Design review of a minibinder against GrpE

The target is GrpE from Gammaproteobacteria, the nucleotide exchange factor of the chaperone DnaK. The site is a largely helical surface where aliphatic and aromatic side chains lie among lysines, arginines and glutamines.

Target sequence: MTTKEELLAAFEQFLEDDPGGMEAGPQVGLAQLFAELAALKTEVRTEARQFKSALENFTSVLESHEREREEYAKALKKAGEETLKPVLLELVDLRDRQAAGLKALEKLRPGFIKRLLFKRKRQLYESIYAGQSLTLDRFDQMLTSHGIQPVAAEGRPFDPNLMRVAEVVHRKKLEDGIVVSELRRGYLWHGKVLRLAEVKVNKL

Starting binder sequence: SKKLKKLKELEKIVLELKKEHPDKEDDAWGALNLVNIAFQVAASGDDDDDDDIDFIIALILELIDQIEDDDD

The predicted pose of the binder on its target:
Amino acid sequence: MTTKEELLAAFEQFLEDDPGGMEAGPQVGLAQLFAELAALKTEVRTEARQFKSALENFTSVLESHEREREEYAKALKKAGEETLKPVLLELVDLRDRQAAGLKALEKLRPGFIKRLLFKRKRQLYESIYAGQSLTLDRFDQMLTSHGIQPVAAEGRPFDPNLMRVAEVVHRKKLEDGIVVSELRRGYLWHGKVLRLAEVKVNKL
Amino acid sequence: SKKLKKLKELEKIVLELKKEHPDKEDDAWGALNLVNIAFQVAASGDDDDDDDIDFIIALILELIDQIEDDDD
Repeated sequence: MTTKEELLAAFEQFLEDDPGGMEAGPQVGLAQLFAELAALKTEVRTEARQFKSALENFTSVLESHEREREEYAKALKKAGEETLKPVLLELVDLRDRQAAGLKALEKLRPGFIKRLLFKRKRQLYESIYAGQSLTLDRFDQMLTSHGIQPVAAEGRPFDPNLMRVAEVVHRKKLEDGIVVSELRRGYLWHGKVLRLAEVKVNKL
Repeated sequence: SKKLKKLKELEKIVLELKKEHPDKEDDAWGALNLVNIAFQVAASGDDDDDDDIDFIIALILELIDQIEDDDD
């Protein structure tokens, strides 16, 4: 290649241009040219390292920012859940009170209500009972819409992750460790335990 | 009126009974719910309200009797 021949000629001129010859000559010696190229190579290498370091620092800042956003989002969710949990516990307690009141009202039917002579008074009682029952059903629908689900306890094996033993019975016909009845309803909130069920368990 | 005053007195009695008889809390909540219903009936202003309020008061009194009836 013509370029190779030109480089060889320049190199031969470089060998003839002894360091002393460069002092007097108006031409740039080949030794000085190679020194300038070596200095430029070092400068470019230094700038490339600095640029690479800056890109690595920038990438590190972006990754740190993403981690901080994720940690902040988790902390905000946790704080919201801890703030709301006491309110949800009071809501399920209120549901318990309404259910208890409905049960008490139902107990009047076989004795007190059955003895009433006037059909209108029995119809008023049944209207009150039906209204209270509907209100409880709508309250349950509201709880479900916010991700609050009852724990299925009665007739199931005891599960200490979902339930707490409040009473023990000894029935030979029932399987050991089965839940006989639910004394207090337990709840899950978005799949997490909000409140343990309180149950009566069979133990042989 | 006179029936509203009686309902307020019954509410106070049921709240005291609820504290004294924690094992009868269900009956106490039933009585409190009926007090609220009686107030709503009284607020409606219907001509037949006095008879209906009297019946609801009878239901409240029956639940009070069940709370106070410790056991026979």

The 72-residue binder meets the site with helices 2 and 3. The site runs from Arg97 to Gln132, so residues numbered 97 and above are always the target's, and lower numbers the binder's. All structures and binding effects here come from computation, not measurement. Each variant is made from the incumbent, the best design up to that point.

1. D26W/W29Y/G30L/F55D changes both helices. In helix 2, Asp26 rests on target Ala100, Trp29 lies against Arg97, and Gly30 grazes Gly101 and Ala104; in helix 3, Phe55 sits among Leu116, Lys121, Leu124 and Tyr125. Introduced into the incumbent, these mutations produce a large predicted loss in binding. No reliable pose emerges. A carboxylate in the mostly nonpolar surroundings of Phe55 is a plausible cause, though the other mutations may contribute.

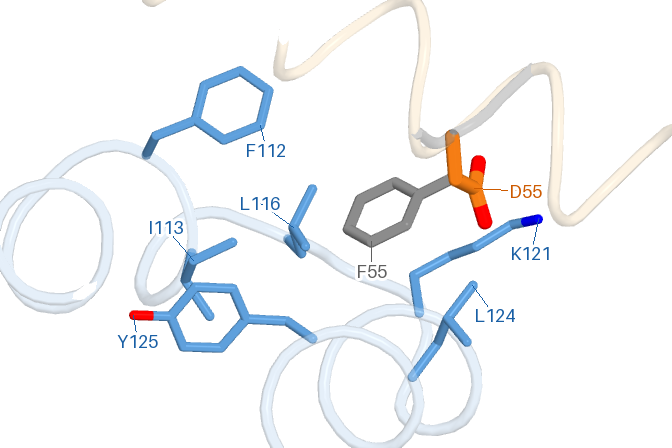
F55D, laid onto the earlier design's pose near target Leu116, Leu124 and Tyr125, with the old side chain gray, the new one orange and target residues blue. Here and below, any dashes link polar atoms that lie close in one sampled model; the text counts only contacts that most of the models share.

2. D26F/F55D/I56V/E62Q again replaces Asp26 and Phe55, along with helix 3 residues Ile56, which touches target Ile128, and Glu62, which lies against Leu108 and Phe112. Assessed in the model, the variant falls far short of the incumbent. Its placement on the target is uncertain. Suspicion falls on F55D, shared with the previous variant, but neither isolates it.

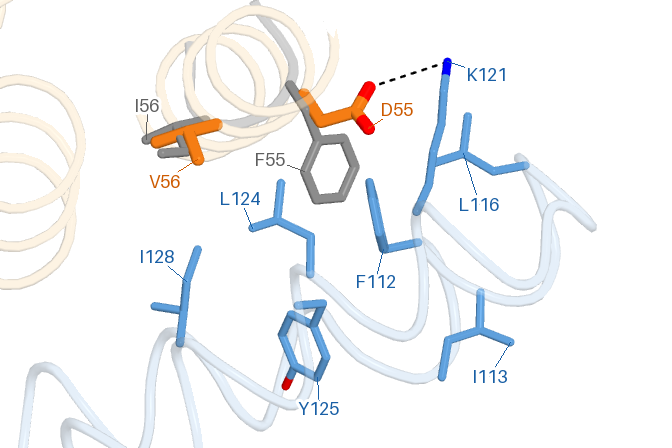
F55D and I56V beside target Leu116, Leu124, Tyr125 and Ile128.

3. I56F puts an aromatic ring in place of the branched side chain that meets target Ile128. Versus the incumbent, it is predicted to bind worse. Phe56 still reaches Ile128, so the contacts do not explain the loss; the ring may simply fit this space less well.

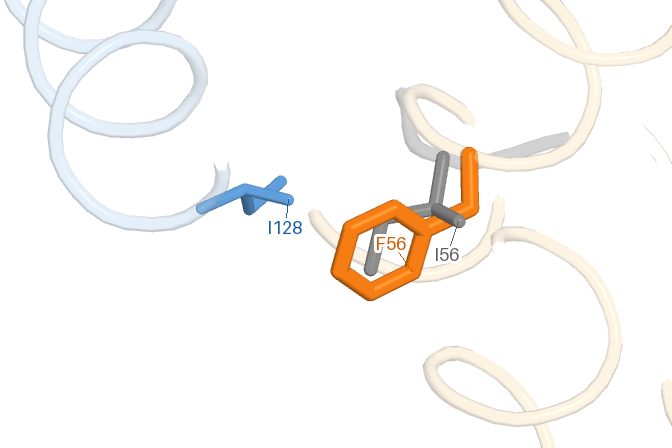
I56F next to target Ile128.

4. N33Q/D51S/I56Y/L63F alters Asn33 in helix 2, which brushes target Gln98, Gly101 and Gln132. In helix 3, Asp51 makes a backbone hydrogen bond with Lys121, Ile56 meets Ile128, and Leu63 meets Leu108. The calculations indicate that the set strongly disfavors complex formation. There is no dependable pose to inspect, but two aromatic rings replacing aliphatic side chains could crowd the interface.

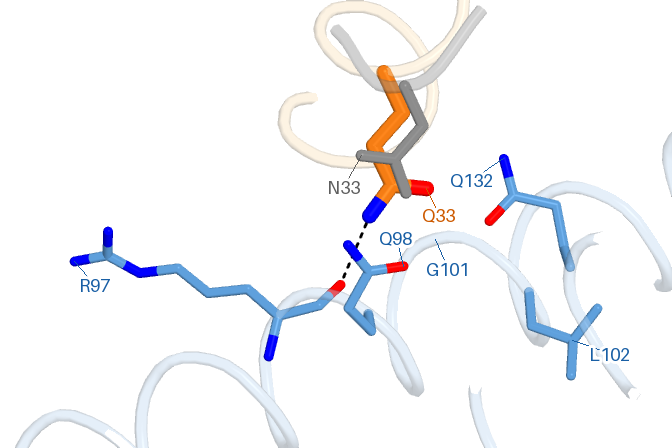
N33Q near target Gln98, Gly101 and Gln132.

5. N33H/L34Y/D52A/F55Y replaces Asn33 and Phe55, plus Leu34, which rests on target Leu105, and Asp52, which forms a salt bridge with Arg120 and touches Leu124. Placed in the incumbent, the mutations cause a large loss in computed binding. His33 hydrogen bonds to Gln132, Tyr34 to the backbone of Gly101, and Tyr55 keeps broad nonpolar contact. Ala52, however, holds nothing, and the contacts of binder Asp26, Asp51 and Ile56 disappear. The new hydrogen bonds apparently cannot repay the lost salt bridge and disturbed packing.

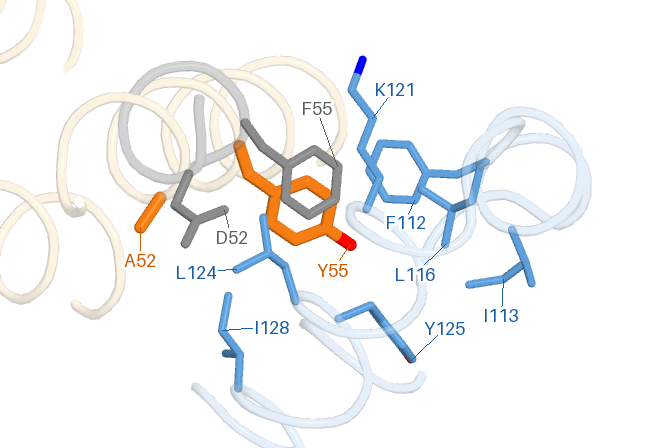
F55Y and D52A with target Phe112, Leu116, Leu124, Tyr125 and Ile128.

6. I37V trims a methyl group from a helix 2 residue that leans on target Gln132. In the computed assessment, the variant performs like the incumbent, which stays. Val37 touches Ile128 instead, and binder Phe55 picks up Phe112, suggesting an even exchange of contacts.

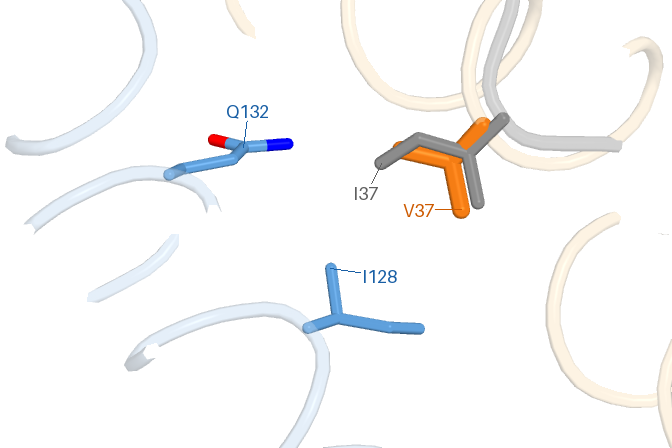
I37V with target Ile128 and Gln132.

7. F55L/A58H/L59M/E62V reworks helix 3. Besides Phe55 and Glu62, it replaces Ala58, which just reaches target Phe112, and Leu59, which nestles against Leu108, Phe112 and Tyr125. Compared with the incumbent, the variant is expected to bind worse. His58 meets Phe112 and Val62 keeps its predecessor's partners, but Leu55 loses Leu116 and Tyr125, Met59 loses Phe112, and the Asp51 hydrogen bond goes. Thinner packing over the target's aromatic residues is a likely cost.

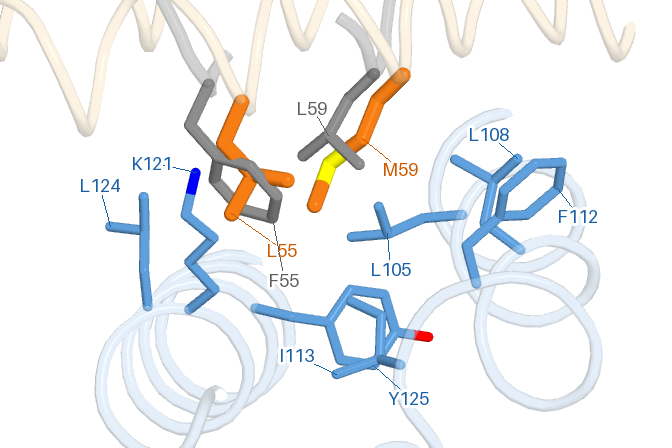
F55L and L59M among target Leu108, Phe112, Leu124 and Tyr125.

8. D48E lengthens a helix 3 side chain that only skims target Arg120. The calculations find it about neutral toward complex formation, and it is not kept. Glu48 makes no lasting contact, which suggests a position outside the working interface.

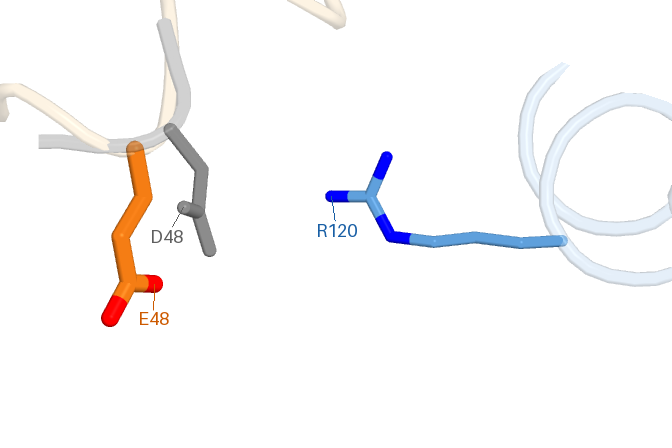
D48E near target Arg120.

9. F55L, now alone, removes the ring that lies among target Leu116, Lys121, Leu124 and Tyr125. Introduced into the incumbent, it produces a predicted loss in binding. Leu55 retains all those partners except Tyr125, and binder Asp51 loses its hydrogen bond to Lys121. Hydrophobicity alone seems insufficient here: the ring probably supplies the reach to engage Tyr125.

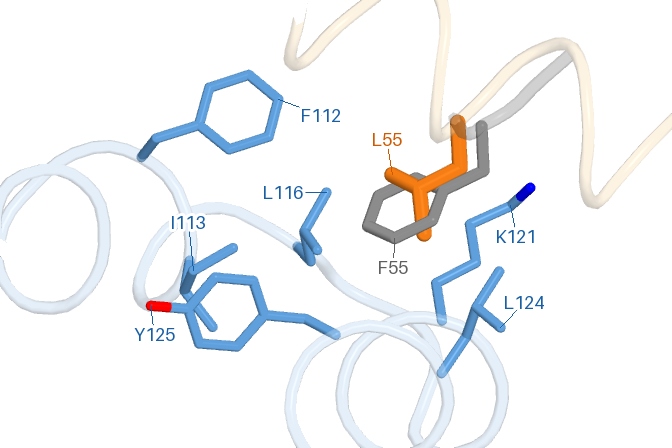
F55L facing target Leu116, Lys121, Leu124 and Tyr125.

10. A58F puts a large side chain where alanine lightly touches target Phe112. When modelled, the variant underperforms the incumbent. Phe58 finds no steady partner, and binder Leu34 comes away from Leu105. The added bulk may shift the binder without adding useful packing.

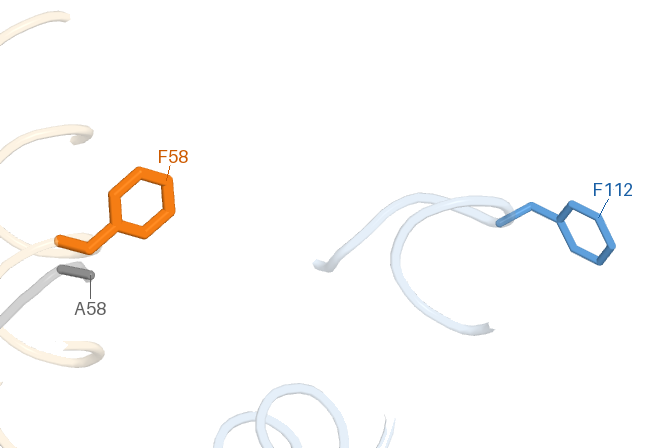
A58F near target Phe112.

11. D27Y replaces the helix 2 aspartate that forms a salt bridge with target Lys107. Versus the incumbent, it is predicted to bind better, and it is carried forward. Tyr27 lies against Ala104 and Lys107, although binder Leu59 loses touch with Leu108. A ring covering alanine and the hydrocarbon stem of lysine probably gains more than the charge pair, which must compete with water.

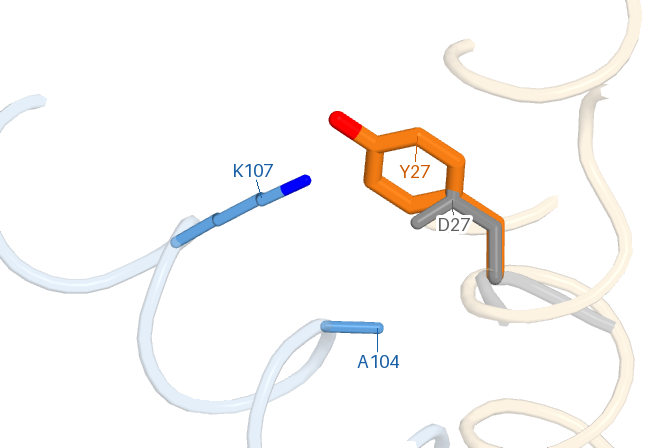
D27Y beside target Ala104 and Lys107.

12. D26E/N33F/I37Q/L59Q acts on the new incumbent, where Asp26 meets target Ala100, Asn33 lies loosely by Gln98, Gly101 and Gln132, Ile37 meets Gln132, and Leu59 rests on Phe112 and Tyr125. By calculation, the combination strongly disfavors the complex. No trustworthy pose results. A polar amide facing the aromatic patch from position 59 is one likely liability, though its effect cannot be separated from the rest.

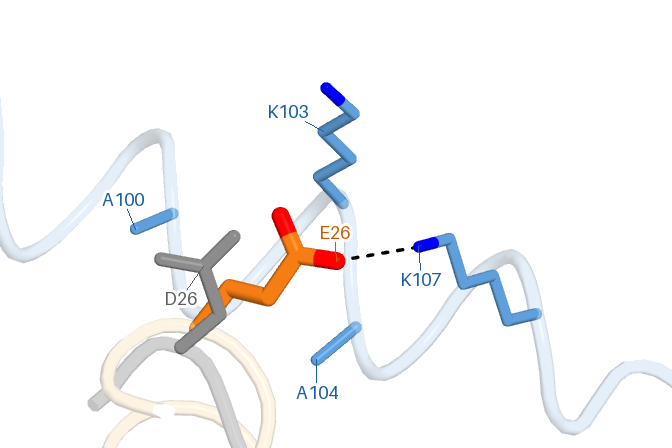
D26E near target Ala100, Lys103, Ala104 and Lys107.

13. D26E/L34K/I37T/L59N changes Asp26, Ile37 and Leu59 again, together with Leu34, the partner of target Leu105. Built into the incumbent, the mutations bring a steep drop in predicted binding. The binder cannot be placed with confidence. Three hydrophobic side chains become polar or charged, and burying these would presumably cost hydration with little in return.

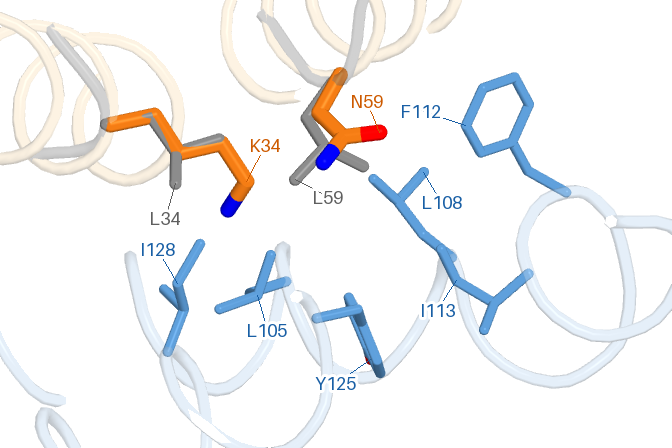
L59N and L34K, laid onto the earlier design's pose, with target Leu105, Leu108, Phe112 and Tyr125.

14. W29Y/I37V/D51E/Q66R spans both helices. Trp29 lies on target Arg97 and Ile37 on Gln132, while Asp51 now only grazes Arg120 and Gln66, in helix 3, has no stable partner. Assessed in the model, the variant outperforms the incumbent and replaces it. Tyr29 keeps the packing on Arg97 and adds a hydrogen bond, Val37 meets Ile128, and Glu51 forms a salt bridge with Arg120. Arg66 hydrogen bonds to the backbone of Lys107 and lies against Leu108, which binder Leu59 also regains. Since I37V alone was neutral earlier, the new polar contacts are the likelier source of the gain, but none can be credited individually.

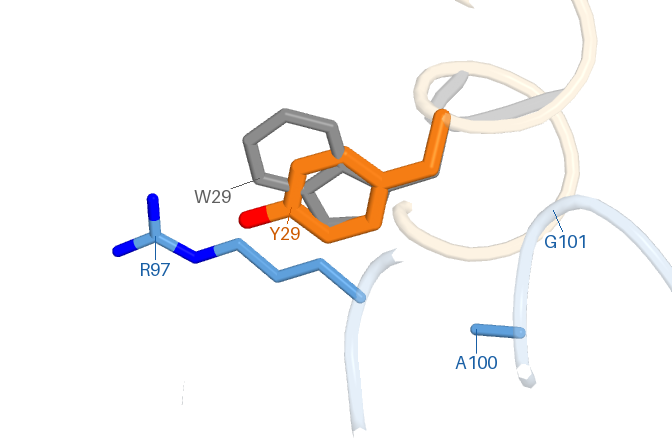
W29Y with target Arg97, Ala100 and Gly101.

15. L34K/A58E/L63I/R66K replaces Leu34 on target Leu105, Ala58 near Phe112, Leu63 on Ala104 and Leu108, and Arg66 at Lys107 and Leu108. Against the incumbent, it is expected to bind far worse. The model settles on no clear pose. Both variants containing L34K fare badly, consistent with a penalty for charge beside Leu105, although each carries other mutations.

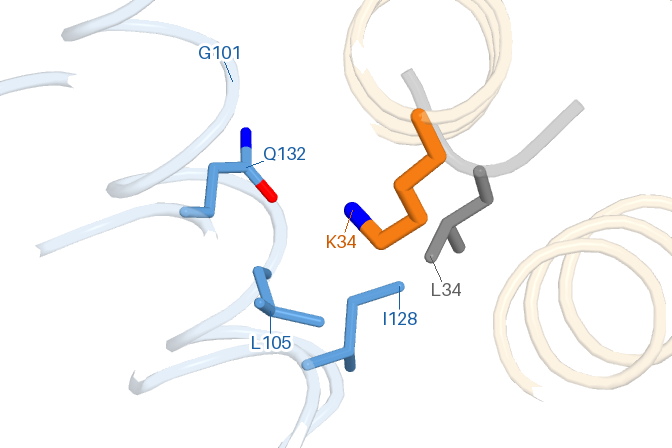
L34K near target Gly101, Leu105, Ile128 and Gln132.

16. V37A shrinks the side chain touching target Ile128. The calculations indicate little net effect on complex formation, so valine stays. Ala37 has no steady contact and binder Leu63 leaves Ala104, while Asn33 gains a hydrogen bond to Gln98. Either position 37 contributes little or the new bond compensates.

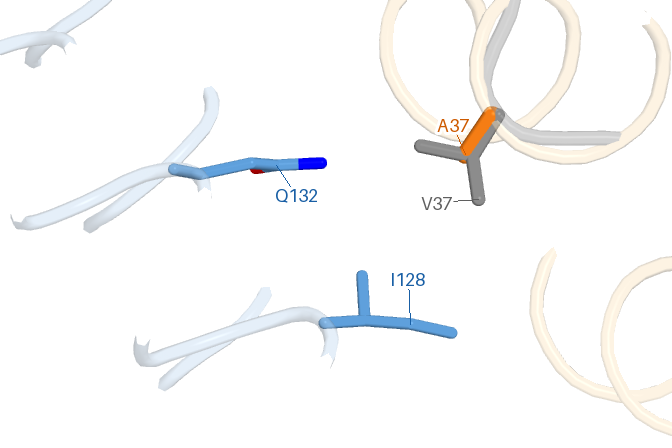
V37A beside target Ile128 and Gln132.

17. Y27V/V37I/E51D/R66K replaces Tyr27 on target Ala104 and Lys107, Val37 on Ile128, Glu51 paired with Arg120, and Arg66 bonded to the Lys107 backbone. Introduced into the incumbent, the set produces a large predicted loss in binding. Ile37 returns to Gln132, Val27 scarcely reaches Ala104, Asp51 loses the salt bridge, and Lys66 touches Leu108 without the hydrogen bond. Because isoleucine and valine performed alike at 37, the loss probably arises among the other three positions.

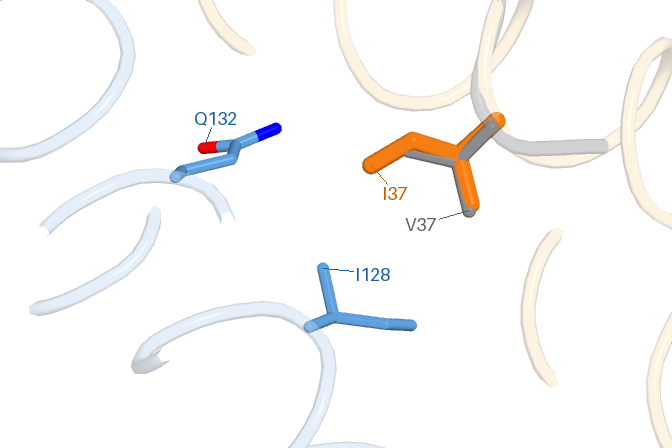
V37I near target Ile128 and Gln132.

The best design overall is variant 14, which carries D27Y/W29Y/I37V/D51E/Q66R and is predicted to bind far better than the starting binder, with a confidently modelled interface.

Final binder sequence: SKKLKKLKELEKIVLELKKEHPDKEDYAYGALNLVNVAFQVAASGDDDDDEDIDFIIALILELIDRIEDDDD

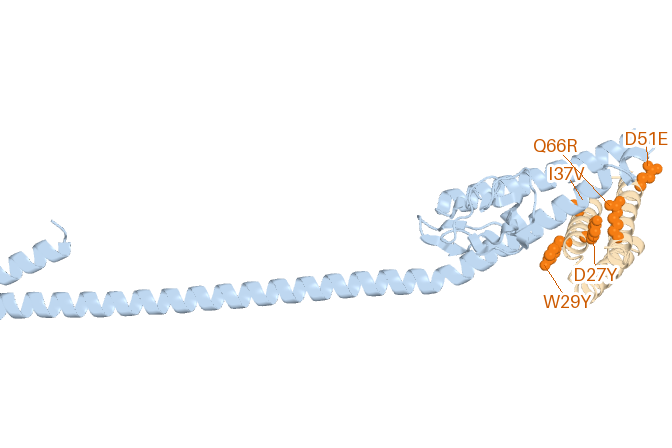
The whole final complex, with the target pale blue, the binder pale orange and side chains that differ from the start as orange spheres.

The predictions favor a nonpolar binder face over target Leu105, Leu108, Phe112, Leu124, Tyr125 and Ile128. Single mutations support phenylalanine over leucine at binder position 55, isoleucine over phenylalanine at 56, and alanine over phenylalanine at 58. Leucines at 34, 59 and 63 complete this face, though the evidence for them comes from combined mutations.

Around that core, the clearest preference is tyrosine at 27, covering target Ala104 and Lys107. The favored design also has Tyr29 hydrogen bonding to Arg97, acidic Glu51 and Asp52 pairing with Arg120, and Arg66 reaching the Lys107 backbone, none of them tested alone. Position 37 tolerates isoleucine, valine or alanine, and 48 takes either acidic residue. The predictions argue against aromatic bulk at 56 and 58 and, less directly, against charged or strongly polar side chains at 34, 55 and 59.